# Reviewing a helical minibinder against human Abitram

The starting minibinder covered a surface of human Abitram made of largely hydrophobic strand residues, an adjoining helix and loops, with charged side chains around the rim. Both helices of the 92-residue binder reached this surface.

Target sequence: MATEPEAAEPVVPSLVDRYFTRWYKPDVKGKFCEDHCILQHSNRICVITLAESHPVLQSGKTIKSISYQISTNCSRLQNKVSGKFKRGAQFLTELAPLCKIYCSDGEEYTVSSCVRGRLMEVNENILHKPSILQEKPSTEGYIAVVLPKFEESKSITEGLLTQKQYEEVMVKRINATTATS

Starting binder: GKSPREIRLEERLAEAQFLKRFLEKMYVIAQQIQAEEVGKNLNDPKGTEEQLQKIIRNFGELLDAVAQTIKELKAEIVKLKAELAEERARNQ

Computed backbone of the complex, before any changes:
């Protein structure tokens, strides 16, 4: 029971990493560095988040507002059904837009599902306090939750990168930047 | 001021508390979607029911694990604060 000196604290994985597997989609819809991170749990839940390299998460970027209104006739907020189920959950393709992020510098970013499935929920808290998306992108700042069809669960990750594969993409970007300067 | 260990433990507690609230909400929504899936699968309703019960069970086990983590983190924080208060009293 002797207490040892606290020379160095071991690095402990976050609780998100304990319970979820990270998958990545780089350059979503061909937009350079607009990378998404999908947190997958064995119970089929997929949580859509921004990857750390996403332009919105870089220092100096300020979010003006976030909207789940995708078009005049499509709002991901209308998916919310409490106590009275009338419309069913919206079905999303991999390219389905989830929200638009409007930054103070005039830039606009669209977040996409990356995962086929039913929309379970969108995170309404980021509408109220957009900075949470930047401060805690993998937790309080999540974008949406998607539930793939059971029969499609094996194929859901075929178009996505593992952590290791994504790190290779990041290294490649750095080498390309260094070579052109 | 707070020690680096205290700050780390409080951050982990906040993360666990968020995960618990998030999973509780997801559990409710998943049940609604799962009930629809059972109603649609006329070819193998029993097999579909069994798979859905497994998903519900996995949610419950995950919630229990996170709740236990919260309990342990709270106890560890209380213990750490008591140790620091005792140390400060000795240094007076």
């Amino acid at each position: 029971m002797a207490t040892e000196p606290e020379a160095a604290e071991p690095v402990v994985p976050s609780l998100v990493d304990r319970y979820f597997t990270r998958w990545y989609k780089p350059d979503v819809k061909g937009k350079f560095c607009e990378d998404h991170c999908i947190l997958q749990h064995s119970n089929r839940i997929c949580v859509i988040t921004l990857a750390e390299s996403h332009p919105v998460l870089q220092s100096g970027k300020t979010i003006k507002s976030i909207s789940y209104q995708i078009s005049t006739n499509c709002s991901r907020l209308q998916n919310k059904v409490s106590g009275k189920f009338k419309r069913g959950a919206q079905f999303l393709t991999e390219l389905a837009p989830l929200c638009k992020i409007y930054c103070s510098d005039g830039e606009e970013y669209t977040v996409s599902s990356c995962v086929r499935g039913r929309l379970m929920e969108v995170n309404e808290n980021i509408l109220h306090k957009p900075s949470i998306l930047q401060e805690k992108p993998s937790t309080e700042g999540y974008i949406a939750v998607v539930l793939p069809k059971f029969e499609e669960s094996k194929s859901i990750t075929e178009g996505l990168l593992t952590q290791k594969q994504y790190e290779e993409v990041m290294v490649k970007r750095i080498n390309a930047t260094t070579a052109t300067s | 001021g707070k020690s680096p260990r205290e700050i780390r433990l409080e951050e982990r507690l906040a993360e666990a508390q968020f995960l618990k609230r998030f999973l509780e909400k997801m559990y409710v929504i998943a049940q609604q979607i799962q009930a629809e899936e059972v109603g649609k699968n006329l070819n193998d309703p029993k097999g579909t029911e069994e798979q859905l019960q497994k998903i519900i069970r996995n949610f419950g086990e995950l919630l229990d694990a996170v709740a236990q983590t919260i309990k342990e983190l709270k106890a560890e924080i209380v213990k750490l604060k008591a140790e620091l208060a005792e140390e400060r009293a000795r240094n007076q």

All structures and outcomes here were computed, and none was measured at the bench. Each design was compared with its parent, the best design up to that point.

## 1. L23F+L52A

L23F+L52A slightly improved predicted binding and became the parent. Binder Leu23 had made no lasting contact, whereas phenylalanine reached target Tyr19, Phe20 and His41, plausible partners for an aromatic ring. Position 52 stayed off the interface, making Phe23 the likelier contributor, though neither change was tested alone.

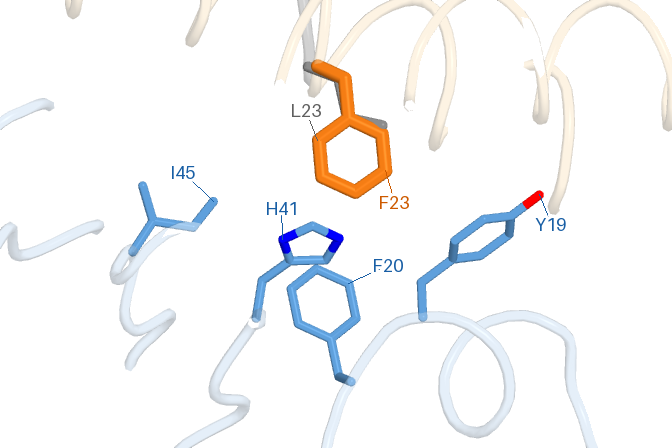
L23F beside target Tyr19, Phe20, His41 and Ile45, with the old side chain gray, the new orange and target residues blue. Here and below, any dashes link polar atoms that lie close in one sampled model; the description keeps to bonds found in a majority of the models.

## 2. R8Y+F22L+Q51Y

Predicted affinity was lower with R8Y+F22L+Q51Y. Binder Phe22 had rested against target Ile45, Val47, Tyr142 and Val145, a hydrophobic patch that leucine only grazed. That loss may have outweighed the tyrosines' new hydrogen bonds to the target's Val12 backbone and Arg44.

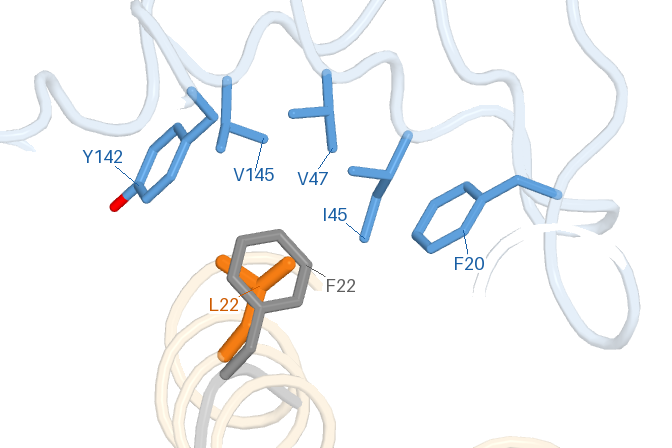
F22L among target Phe20, Ile45, Val47, Tyr142 and Val145.

## 3. R12Y+K25E+I29Y

R12Y+K25E+I29Y reduced predicted binding. Binder Lys25 had formed a salt bridge with target Glu121, so glutamate brought like charges together. Binder Tyr12 lost arginine's hydrogen bond to the target's Pro13 backbone, while position 29 traded target Val81 for Phe85. Repulsion was a plausible cause, but was not isolated.

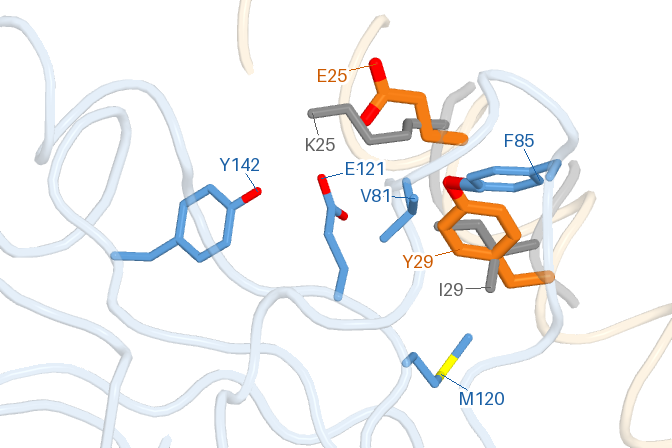
I29Y and K25E near target Val81, Phe85, Met120 and Glu121.

## 4. Q51E

Q51E left predicted binding essentially unchanged, and the parent stood. On the binder's second helix, glutamate lay against target Phe150 as the similarly shaped glutamine had, suggesting that charge mattered little there.

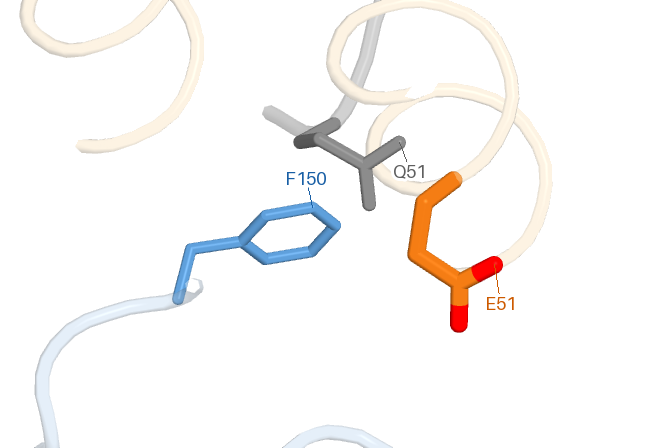
Q51E beside target Phe150.

## 5. F18N+L62V+A65T

F18N+L62V+A65T probably lowered predicted affinity. Binder Phe18 had covered target Thr139, Glu140 and Tyr142, but the small, polar asparagine met Lys136 instead as the binder shifted. Binder Val62 kept target Tyr19 and lost His41, and the new threonine found no steady partner. Thinner hydrophobic packing may have been responsible.

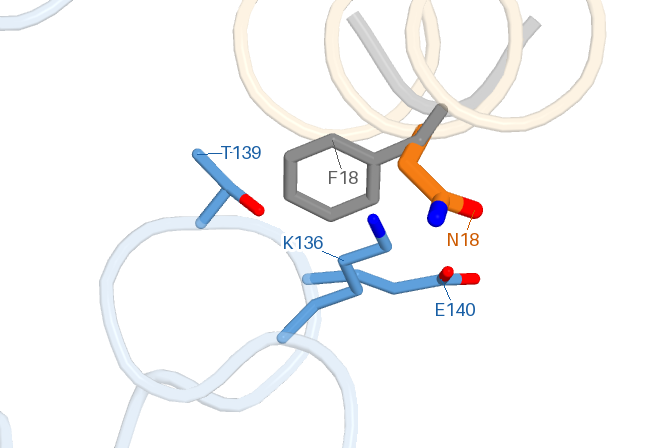
F18N near target Lys136, Thr139 and Glu140, with the old binder overlaid on the new pose.

## 6. K25T+M26F+N58H

Predicted binding fell with K25T+M26F+N58H. The binder moved, its Phe26 leaving target Met120 and Glu121 for the patch around Ile45, and its His58 hydrogen-bonding to target His41 and Ser42. Threonine could not keep the salt bridge to Glu121, which again suggested a role for binder Lys25.

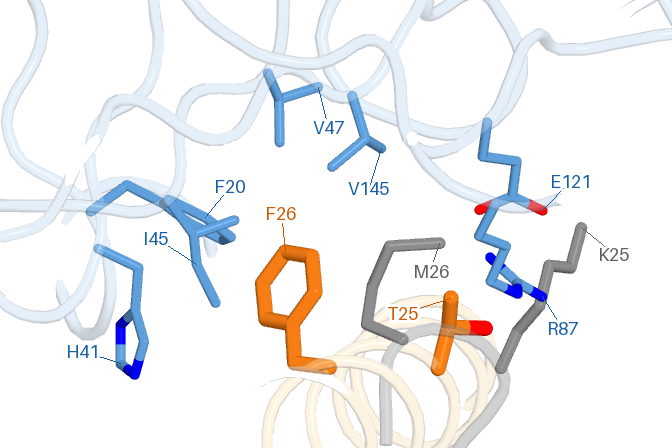
M26F and K25T with target Phe20, His41, Ile45, Glu121 and Val145.

## 7. Q32M

On its own, Q32M reduced predicted binding. The side chain moved from target Val81 and Ser82 to Gly83 and Phe85. Farther along the first helix, binder Phe22 lost target Ile45 and Tyr142, so the cost may have been indirect.

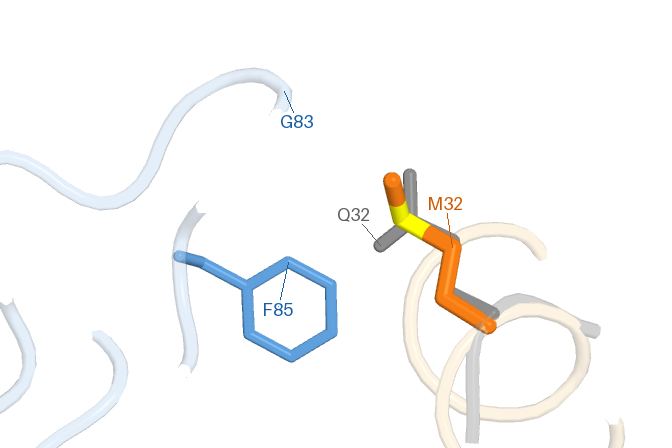
Q32M near target Gly83 and Phe85, with the old binder overlaid on the new pose.

## 8. E15T

E15T raised predicted affinity and joined L23F+L52A in the parent. Threonine kept glutamate's packing against target Leu15 but gave up a hydrogen bond to its backbone. A small neutral residue may have suited this nonpolar neighbor better, although the contacts alone did not explain the gain.

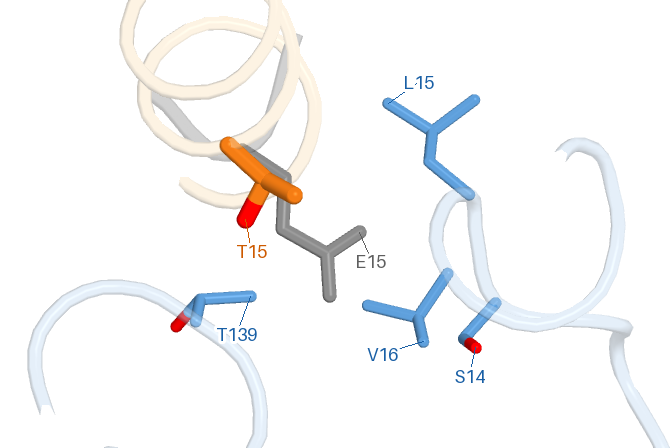
E15T beside target Ser14, Leu15, Val16 and Thr139.

## 9. I33W+Q51V

I33W+Q51V made no appreciable difference to predicted binding. Binder Trp33 met target Met120 and Leu147 just as isoleucine had, and binder Val51 retained target Phe150. The larger ring found no additional partner.

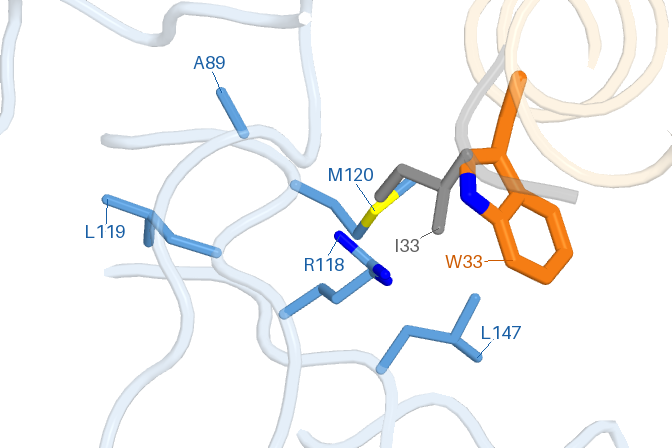
I33W near target Arg118, Met120 and Leu147.

## 10. T15E+A30L

With T15E+A30L, predicted affinity held level. Binder Glu15 regained its hydrogen bond to the target's Leu15 backbone, while binder Leu30 reached target Met120 and Leu147, where alanine had only skimmed Met120. Added packing may have offset the return to glutamate.

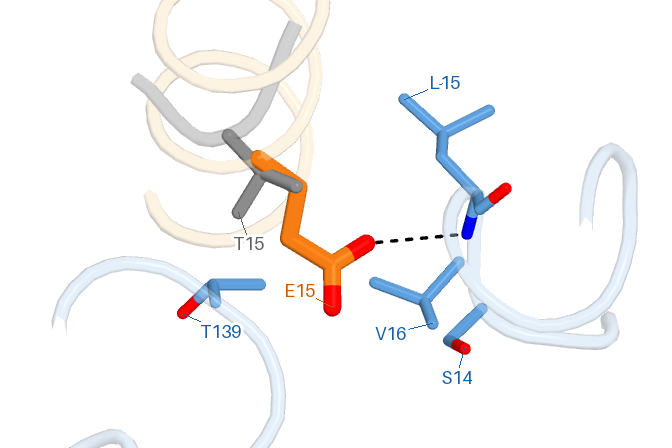
T15E beside target Ser14, Leu15, Val16 and Thr139.

## 11. I56L

Predicted binding was about the same after I56L. Neither isomer made a lasting target contact from this second-helix position, consistent with a conservative swap outside the interface.

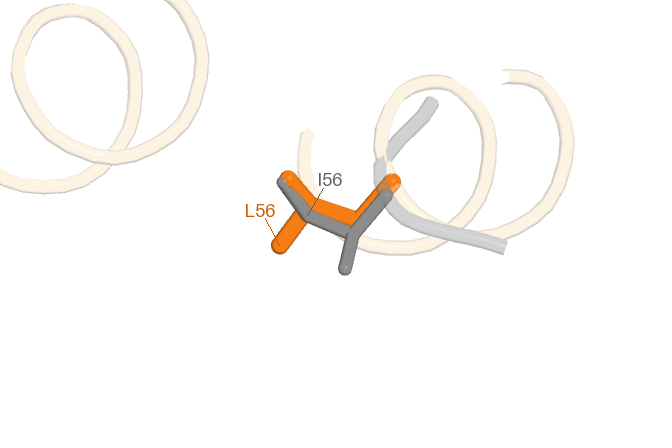
I56L, with no target residue near enough to draw.

## 12. R12L+I33V+N58Y

R12L+I33V+N58Y gave lower predicted affinity. Binder Leu12 lost the hydrogen bond to the target's Pro13 backbone, and the shorter valine pulled away from target Met120 and Leu147. Binder Tyr58 gained hydrogen bonds to target His41 and Ser42, apparently without compensating.

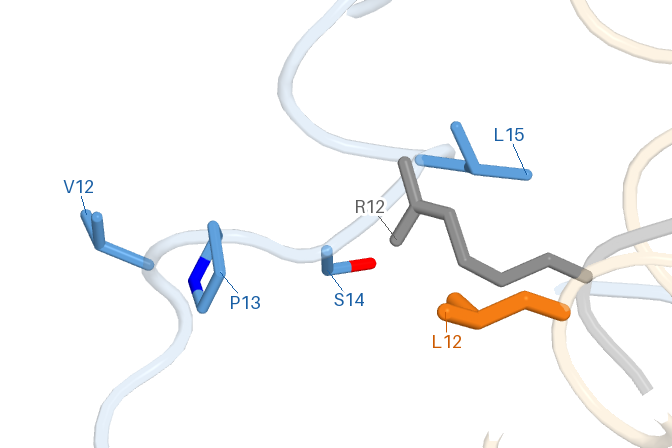
R12L beside target Val12, Pro13, Ser14 and Leu15.

## 13. T15E+A30V+K46E

T15E+A30V+K46E roughly matched the parent in predicted binding. Binder Glu15 hydrogen-bonded to the target backbone at Leu15 and Val16, valine settled against target Met120, and binder loop position 46 remained out of contact. As in design 10, a larger residue at 30 may have balanced the loss of threonine.

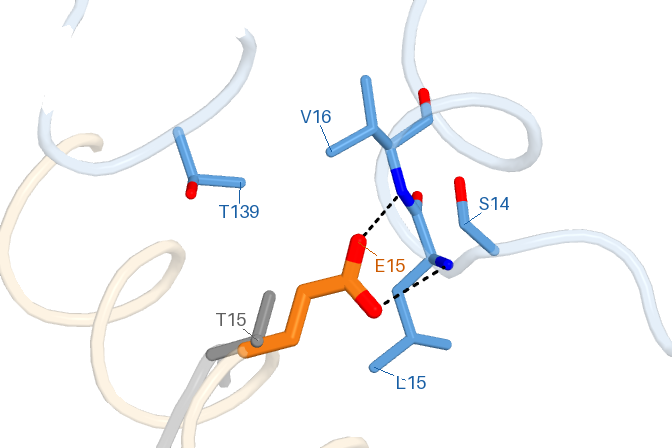
T15E with target Ser14, Leu15, Val16 and Thr139.

## 14. Q32M+Q34K+K54E

Q32M+Q34K+K54E left predicted affinity about where it was. Binder Met32 exchanged target Ser82 for Phe85, binder Lys34 approached the like charge of target Arg44, and position 54 had no steady partner. The contacts did not explain why methionine, costly in design 7, was tolerated here.

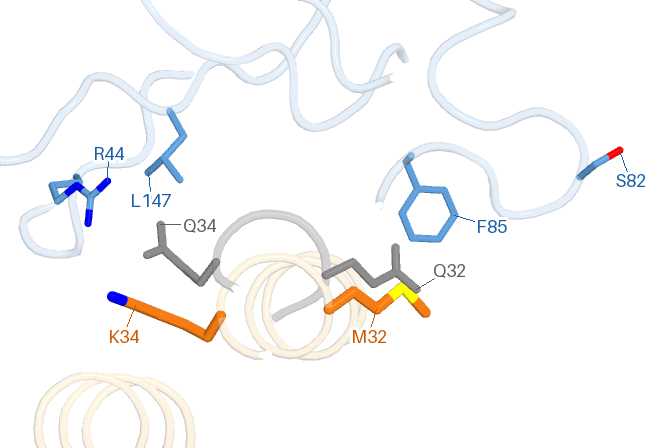
Q32M and Q34K near target Arg44, Ser82, Phe85 and Leu147.

## 15. Q32M+Q51N

Q32M+Q51N was neutral for predicted binding, so design 8 remained the parent. This time methionine lay against target Val81 and Ser82, while asparagine kept target Phe150. The varying partners of binder Met32 suggested that it had no well-defined pocket.

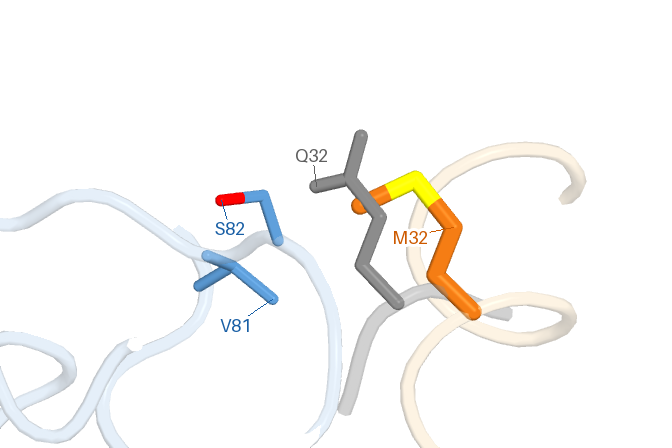
Q32M beside target Val81 and Ser82.

## 16. F23W+E36Y+A65Y

F23W+E36Y+A65Y greatly improved predicted binding and was kept. Binder Trp23 held target Phe20, His41 and Ile45 but released Tyr19. Binder Tyr65 reached target Ser42, which alanine had not, while position 36 lost its hydrogen bond to the target's Gly83 backbone and made only glancing contacts.

The binder shifted, bringing its Asn58, Phe59 and Leu62 onto target Phe150, Leu147 and Ile45, respectively. The larger rings may have reseated the second helix, but no single change could be credited.

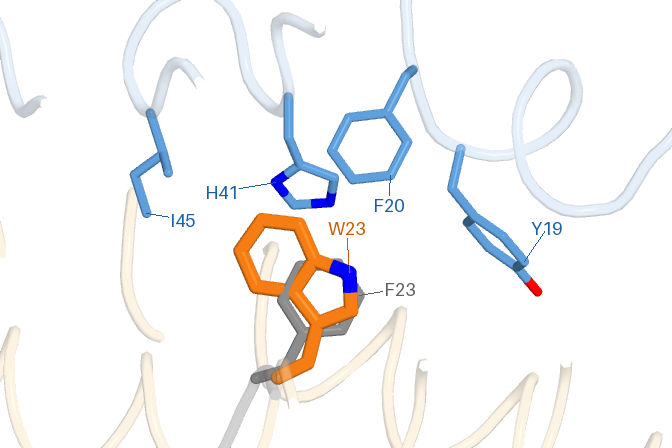
F23W among target Tyr19, Phe20, His41 and Ile45.

## The final design and what Abitram favored

Design 16 was the best overall, with far higher predicted affinity than the start and a confidently modelled interface. It carried E15T+L23W+E36Y+L52A+A65Y.

Final binder: GKSPREIRLEERLATAQFLKRFWEKMYVIAQQIQAYEVGKNLNDPKGTEEQAQKIIRNFGELLDYVAQTIKELKAEIVKLKAELAEERARNQ

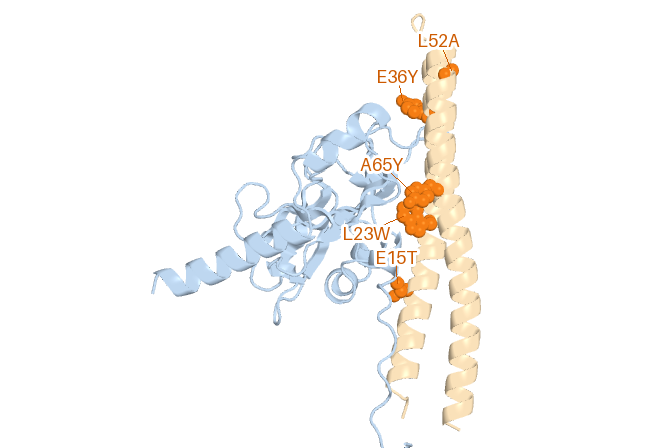
The final complex, with the target pale blue, the binder pale orange and side chains that differ from the start as orange spheres.

The predictions favored an aromatic center on the binder's first helix: Phe18 against target Thr139, Glu140 and Tyr142, binder Phe22 against target Val47, Tyr142 and Val145, and a large ring at 23 against target Phe20, His41 and Ile45. Binder Met26, Ile29 and Ile33 extended this packing toward target Met120 and Leu147. At the edges, the preferred designs kept arginine at 12 for the target backbone and lysine at 25 for target Glu121. Threonine at 15 was the only gain shown in isolation.

On the second helix, the best model placed bulky side chains at 59, 62 and 65 against target Leu147, Ile45 and Ser42. Binder position 51 accepted several side chains, and position 30 appeared to have room for a larger aliphatic one.

The predictions argued against shrinking the binder's hydrophobic residues at 22 and 33, and probably 18 and 62, or replacing its Arg12 or Lys25, especially with an acid facing target Glu121. Each of those warnings came from combined changes. Methionine at binder position 32 reduced predicted binding alone and brought no gain in combination.